Single edits to a nanobody against an AlpA family phage regulatory protein

The target was an AlpA family phage regulatory protein from Alteromonadaceae.

Target sequence: MTDVTILRLPEVLLKSGSKRSTLWQHIKAGLFVPPIKLGGRSSGFIKHEVDAIIAAHAVGMDDKEVKDLVVKLVEKRKESASKLLQELVA

Starting nanobody, numbered sequentially along the chain: EVQLQASGGGFVQPGGSLRLSCAASGYDLSDLNIGWFRQAPGKEREFVSAIGTPLVSVTYYADSVKGRFTISRDNSKNTVYLQMNSLRAEDTATYYCAPGYYFPRGRNADDYDYWGQGTQVTVSS

The predicted pose of the binder on its target:
Amino acid sequence: MTDVTILRLPEVLLKSGSKRSTLWQHIKAGLFVPPIKLGGRSSGFIKHEVDAIIAAHAVGMDDKEVKDLVVKLVEKRKESASKLLQELVA
Amino acid sequence: EVQLQASGGGFVQPGGSLRLSCAASGYDLSDLNIGWFRQAPGKEREFVSAIGTPLVSVTYYADSVKGRFTISRDNSKNTVYLQMNSLRAEDTATYYCAPGYYFPRGRNADDYDYWGQGTQVTVSS
């Protein structure tokens, strides 16, 4: 978690080639990672998570495989935060 | 707004070759899956070929172009190429490149919003 790049919505739409409504439908369906809140009304996406989903499509993963990947990415997001907190408390 | 720019089209005889280029200024194409589509007058835009990010290094081709077209990427020039050999009259179309998922269900052009200008390829004797 030492090198996290944040993408904003316009760049995510570009990378996926998607309309805004389509991206939101994919997030709702579990086919894309949810954004993270950056404070105030700002949101962003974690670049390596977005890139993983794009790579998954490149290798021909189906919807079930992409949904499983999204679950793993979100779990990894929490695990990384927990490890950092453990290092700071210890 | 960033759009991918296709170039390199032209007029060519059957059996000839052309190389198309897909570029964008101000954006690193190595972060994108890039697909080529083509559209002949009165027809729907159809999938031609796609290349994955360098991380994955995969390519796909429509059956109608397999063995004749080669997609490639030159990251030092921030460009994706479509080498078209053994061209036929049926290859006449406007060719577009765009970012997107493309694999395996990304072949429906209606799902995409980021089309730049196309480049015309005309194959005629």

All structures were computed, and every binding outcome came from scoring a predicted interface, not from measurement.

The first candidate, P104F in the binder's CDR3, scored above the starting design. Proline had only grazed target H57, whereas phenylalanine packed against target A58, and binder Y102 gained a contact with target G17. The larger ring probably covered this small nonpolar patch more fully. The candidate became the reference, the best design so far and the basis for further edits.

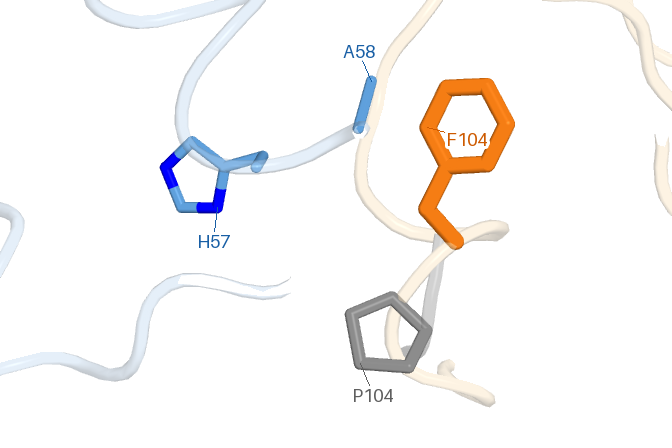
P104F beside target H57 and A58, with the old binder laid onto the new pose, the old side chain gray, the new one orange and target residues blue. Here and below, any dashes link polar atoms that lie close in one sampled model; the text follows the consensus of the predictions, so the two can differ.

With G100N in CDR3, predicted binding was far weaker, and the edit was dropped. Glycine had lain lightly against target L14, K15, S16 and G17, and with asparagine the binder could not be placed with confidence. There may be little room for a side chain so close to the target.

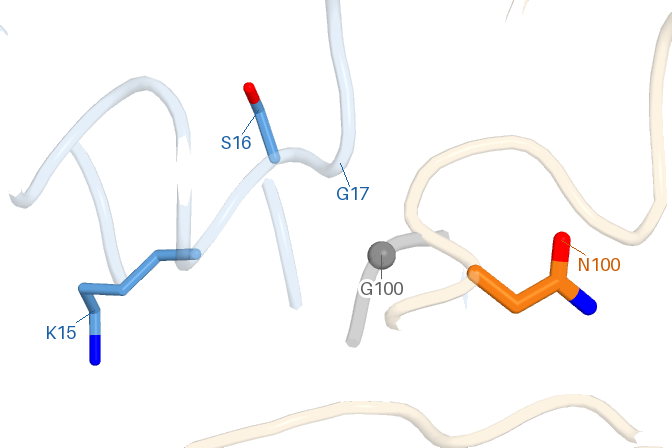
G100N beside target K15, S16 and G17.

Y102F, also in CDR3, scored below the reference and was not kept. Tyrosine had packed against target G17, but phenylalanine held no consistent contact, although binder Y114 now reached G17. The two side chains differ only by a hydroxyl, which may have helped to position the ring.

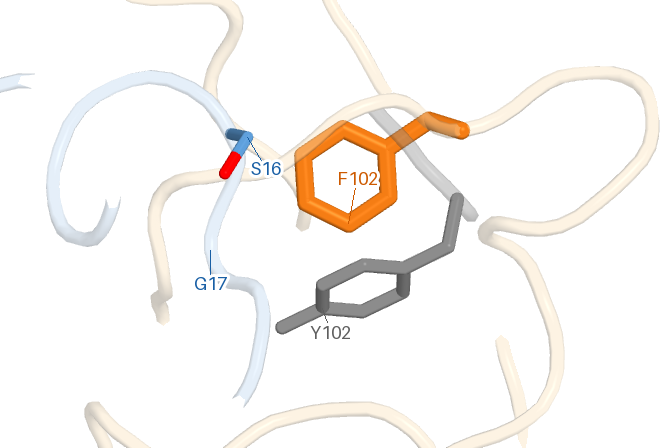
Y102F near target S16 and G17.

The CDR3 edit P99N left predicted binding much weaker. Proline had rested on target L14, and its replacement gave no reliable pose. Asparagine is polar and does not constrain the backbone as proline does, so both hydrophobic packing and loop shape may have suffered. P99 was retained.

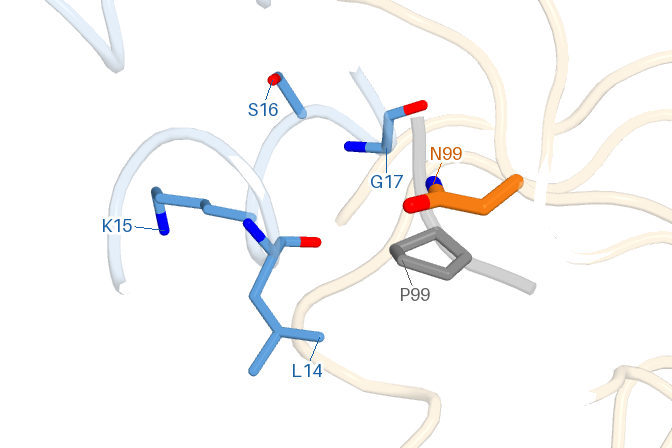
P99N with target L14, K15, S16 and G17.

F104N scored below the reference, which kept its phenylalanine. The ring's packing on target A58 gave way to a hydrogen bond with the backbone of target H57. Binder Y102 left target G17 to pack and hydrogen-bond with target H26, and binder D110 gained a backbone hydrogen bond to target K19. These additions apparently did not compensate for the lost packing.

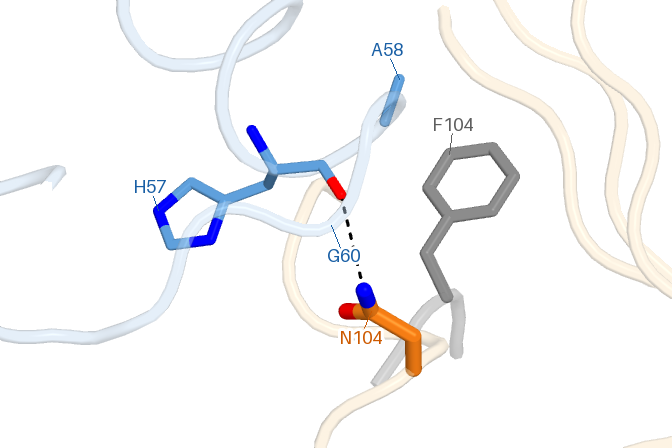
F104N near target H57, A58 and G60.

In CDR1, L32S scored far below the reference and was discarded. Leucine had packed against target L14 and K15, while the serine candidate had no dependable placement. A short polar side chain presumably could not cover the target's leucine and the aliphatic stem of its lysine.

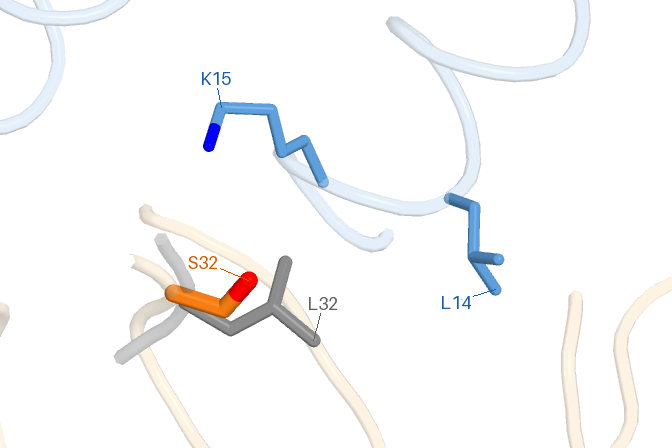
L32S beside target L14 and K15.

Predicted binding was stronger with the neighboring CDR1 edit D31E. In the reference, aspartate made a backbone hydrogen bond to target K15 and a salt bridge with target K47. Glutamate kept both and added a salt bridge with K15, though it too lay near the like charge of target D51. Its extra methylene probably helped the carboxylate reach both lysines. The reference now carried P104F and D31E.

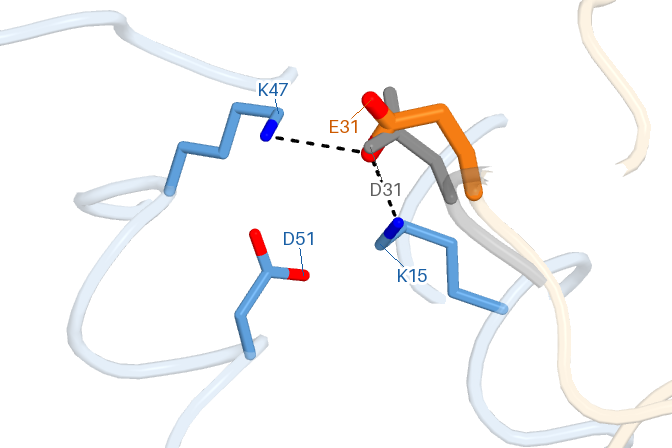
D31E among target K15, K47 and D51.

D111L in CDR3 scored about level with the reference and was not adopted. Aspartate had hydrogen-bonded to target T22 and the backbone of target K19, and had packed against T22. Leucine preserved the packing and bonded to K19 backbone to backbone, but lost the hydrogen bond to T22. The carboxylate therefore seemed dispensable.

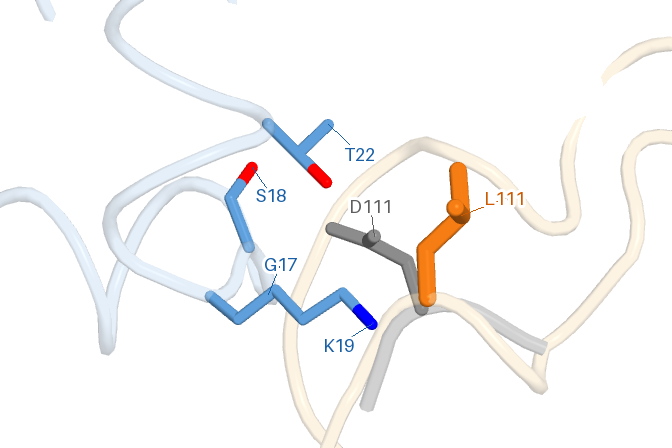
D111L with target G17, S18, K19 and T22.

The candidate with N33S in CDR1 scored above the reference and replaced it, carrying P104F and D31E along. Asparagine had made glancing contact with target I54 and A58, and serine brushed only I54. A smaller residue may have fitted more easily beside this helix, but the contacts did not explain the gain.

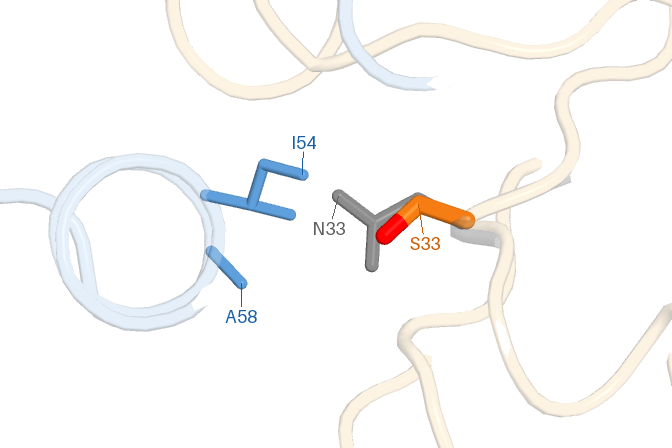
N33S beside target I54 and A58.

G106N in CDR3 made predicted binding far weaker and was rejected. Neither residue touched the target consistently, but contacts changed elsewhere. Binder Y102 lost its packing on target G17, and binder R107 lost a salt bridge with target D63. Binder D110 and D113 gained backbone hydrogen bonds to target K19 and G17, respectively, and binder Y114 packed against target L13. Glycine may have allowed a loop conformation that asparagine disturbed.

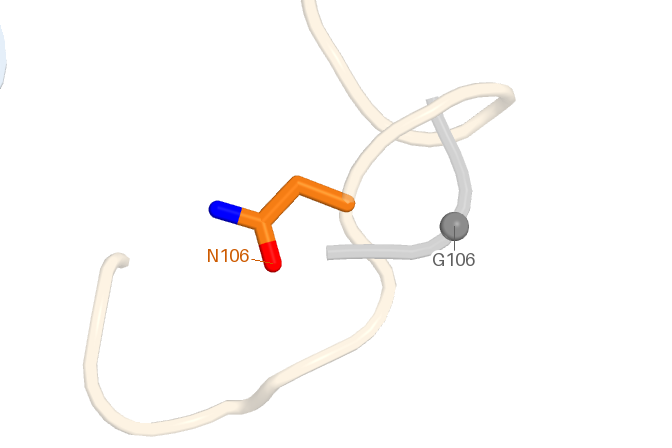
G106N, with the old binder laid onto the new pose and no target residue close enough to draw.

F104N, tried again on the reference that now held E31 and S33, scored far below it. Here phenylalanine had packed against both target H57 and A58, and asparagine found no lasting contact. Binder V56 also lost target A58, binder Y102 lost target G17, and the salt bridge from binder R105 to target D63 disappeared. The ring, which was retained, appeared to support contacts beyond its own.

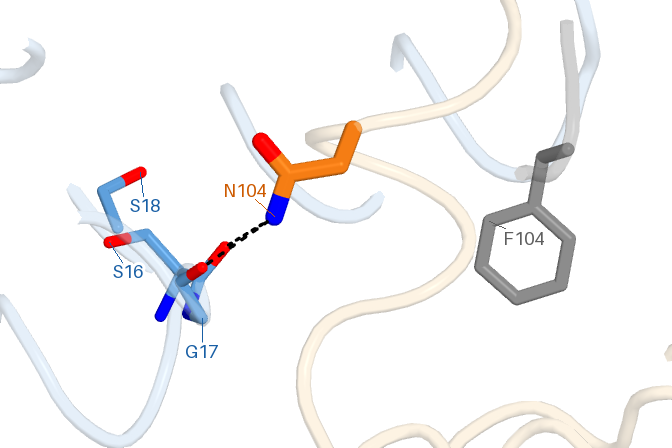
F104N with target S16, G17 and S18, the old binder laid onto the new pose.

Much weaker predicted binding followed R105S in CDR3, and arginine stayed. It had hydrogen-bonded to target H57, packed against target H57 and D62, and formed a salt bridge with target D63. Serine maintained none of these, the pose shifted, and binder V58 came away from target A58. Arginine's length and positive charge likely anchored the loop at this acidic patch.

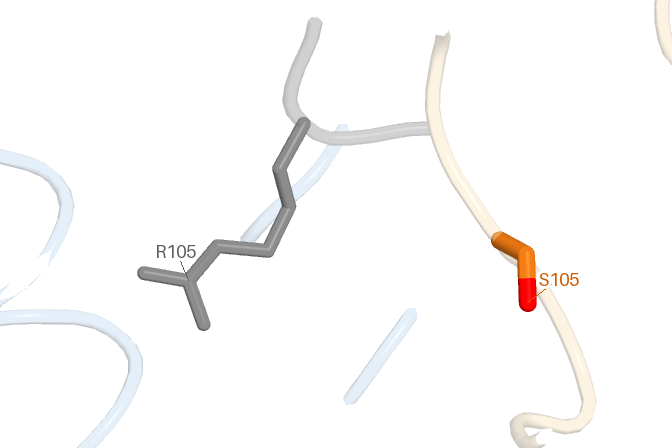
R105S, with the old binder laid onto the new pose and no target residue near enough to show.

A repeat of P99N on the current reference scored far below it and was set aside. As before, removing the proline that lay against target L14 left the pose uncertain. The intervening CDR1 edits had evidently not made asparagine acceptable here.

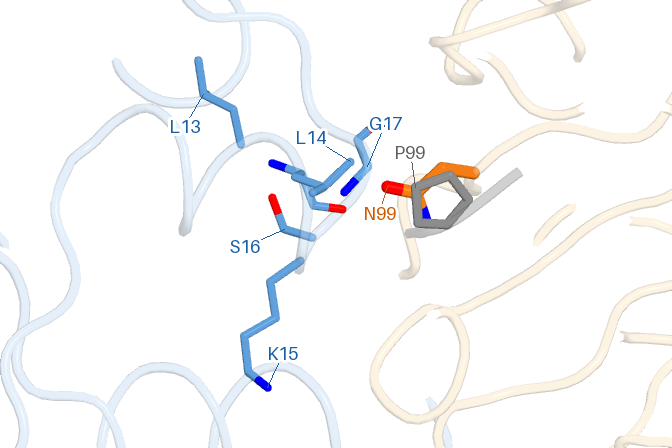
P99N with target L13, L14, K15, S16 and G17.

With L32H in CDR1, predicted binding was far weaker, so leucine remained. Its packing against target L14 and K15 gave way to a complex that could not be modelled with confidence. Histidine is much larger than serine, which suggested that bulk alone was insufficient and that leucine's shape or nonpolar character mattered.

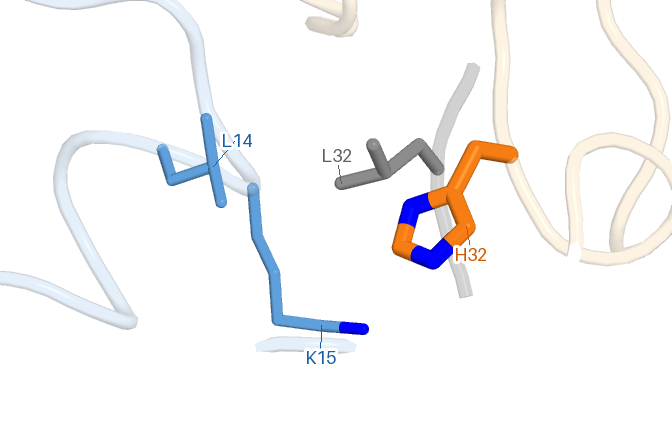
L32H beside target L14 and K15.

The CDR3 edit Y101L scored below the reference and was not carried forward. Tyrosine had packed against target S16, F32, I54 and H57. Leucine kept all but F32 and added a hydrogen bond between its backbone and that of S16. Binder Y102 gained packing and a hydrogen bond with target H26, while binder R107 lost its salt bridge with target D63. Leucine probably filled the site only partly, lacking the reach to meet F32.

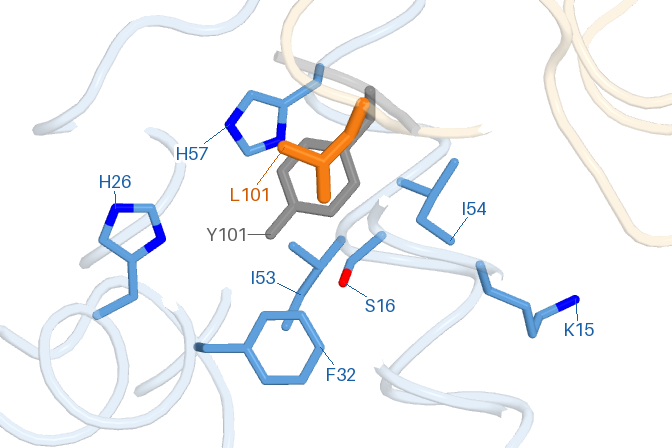
Y101L among target K15, S16, H26, F32, I53, I54 and H57.

R105I fell far below the reference and was discarded. Arginine had engaged target H57, D62 and D63, whereas isoleucine yielded no trustworthy pose. Together with the serine result, this suggested that neither a small polar group nor hydrophobic bulk could replace a long, positively charged side chain.

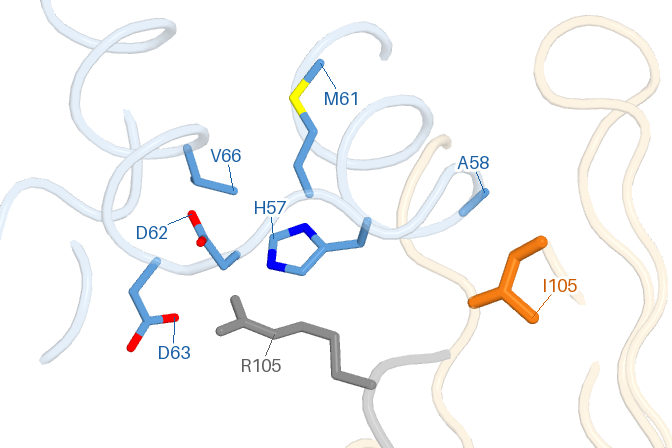
R105I laid onto the earlier design's pose, with target H57, A58, M61, D62, D63 and V66.

L32T gave much weaker predicted binding, and the reference was unchanged. Without leucine against target L14 and K15, the binder's position was again unresolved. Threonine, like serine and histidine, is more polar than leucine, consistent with a need for hydrophobic packing here.

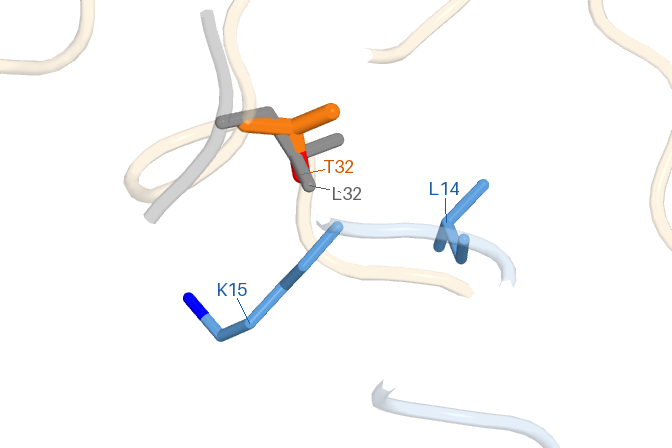
L32T beside target L14 and K15.

The candidate with Y102I in CDR3 scored far below the reference and was not kept. Isoleucine packed against target G17 as tyrosine had, and binder Y101 gained a main-chain hydrogen bond with target S16, so the contacts did not account for the drop. Given the milder loss with phenylalanine on an earlier reference, both the flat ring and its hydroxyl may have contributed.

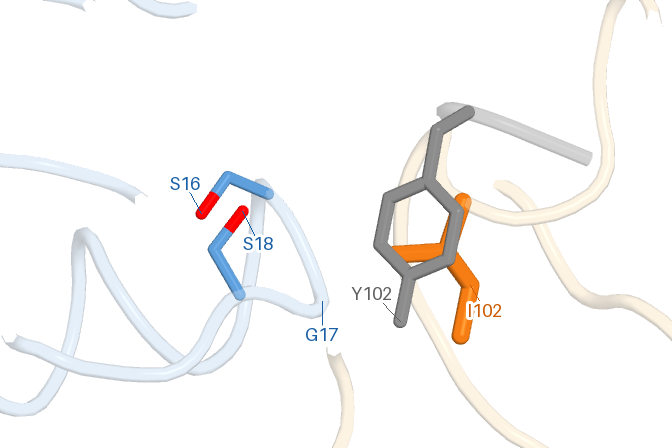
Y102I near target S16, G17 and S18.

The best design overall combined P104F, D31E and N33S. Its predicted binding was far stronger than that of the starting nanobody, and its interface was modelled with moderate confidence.

Final sequence: EVQLQASGGGFVQPGGSLRLSCAASGYDLSELSIGWFRQAPGKEREFVSAIGTPLVSVTYYADSVKGRFTISRDNSKNTVYLQMNSLRAEDTATYYCAPGYYFFRGRNADDYDYWGQGTQVTVSS

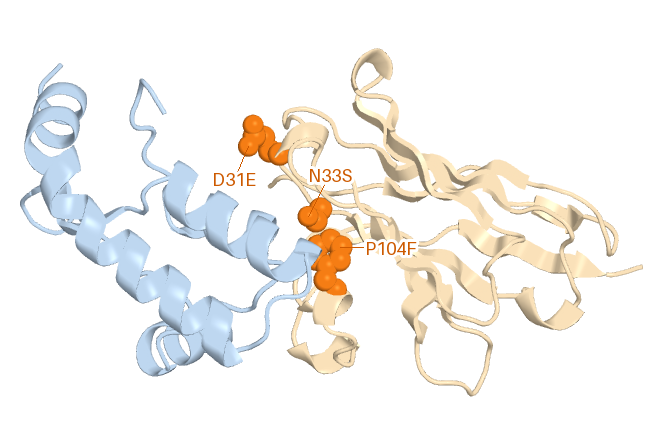
The whole final complex, with the target pale blue, the binder pale orange and the side chains that differ from the start as orange spheres.

Around target L14 and K15, the predictions favored nonpolar packing from binder L32 and P99, with glutamate at binder position 31 reaching target K15 and K47. Along the target helix bearing I54, H57 and A58, they favored aromatic side chains at binder positions 101 and 104 and serine over asparagine at 33. Arginine was preferred at binder position 105, facing target D62 and D63, and tyrosine at 102, over target G17. Binder V2, Y27, V56, V58, Y60, R107, Y112 and D113 also contacted the target in the final model, but their preferences went untested.

The predictions disfavored polar replacements for binder L32, P99 and F104, asparagine in place of G100 or G106, uncharged replacements for R105, and aliphatic substitutes for Y101 and Y102. Of the unadopted edits, only D111L was tolerated. On the whole they favored preserving the hydrophobic packing, the salt bridges and the CDR3 glycines and P99 over gaining hydrogen bonds at their expense.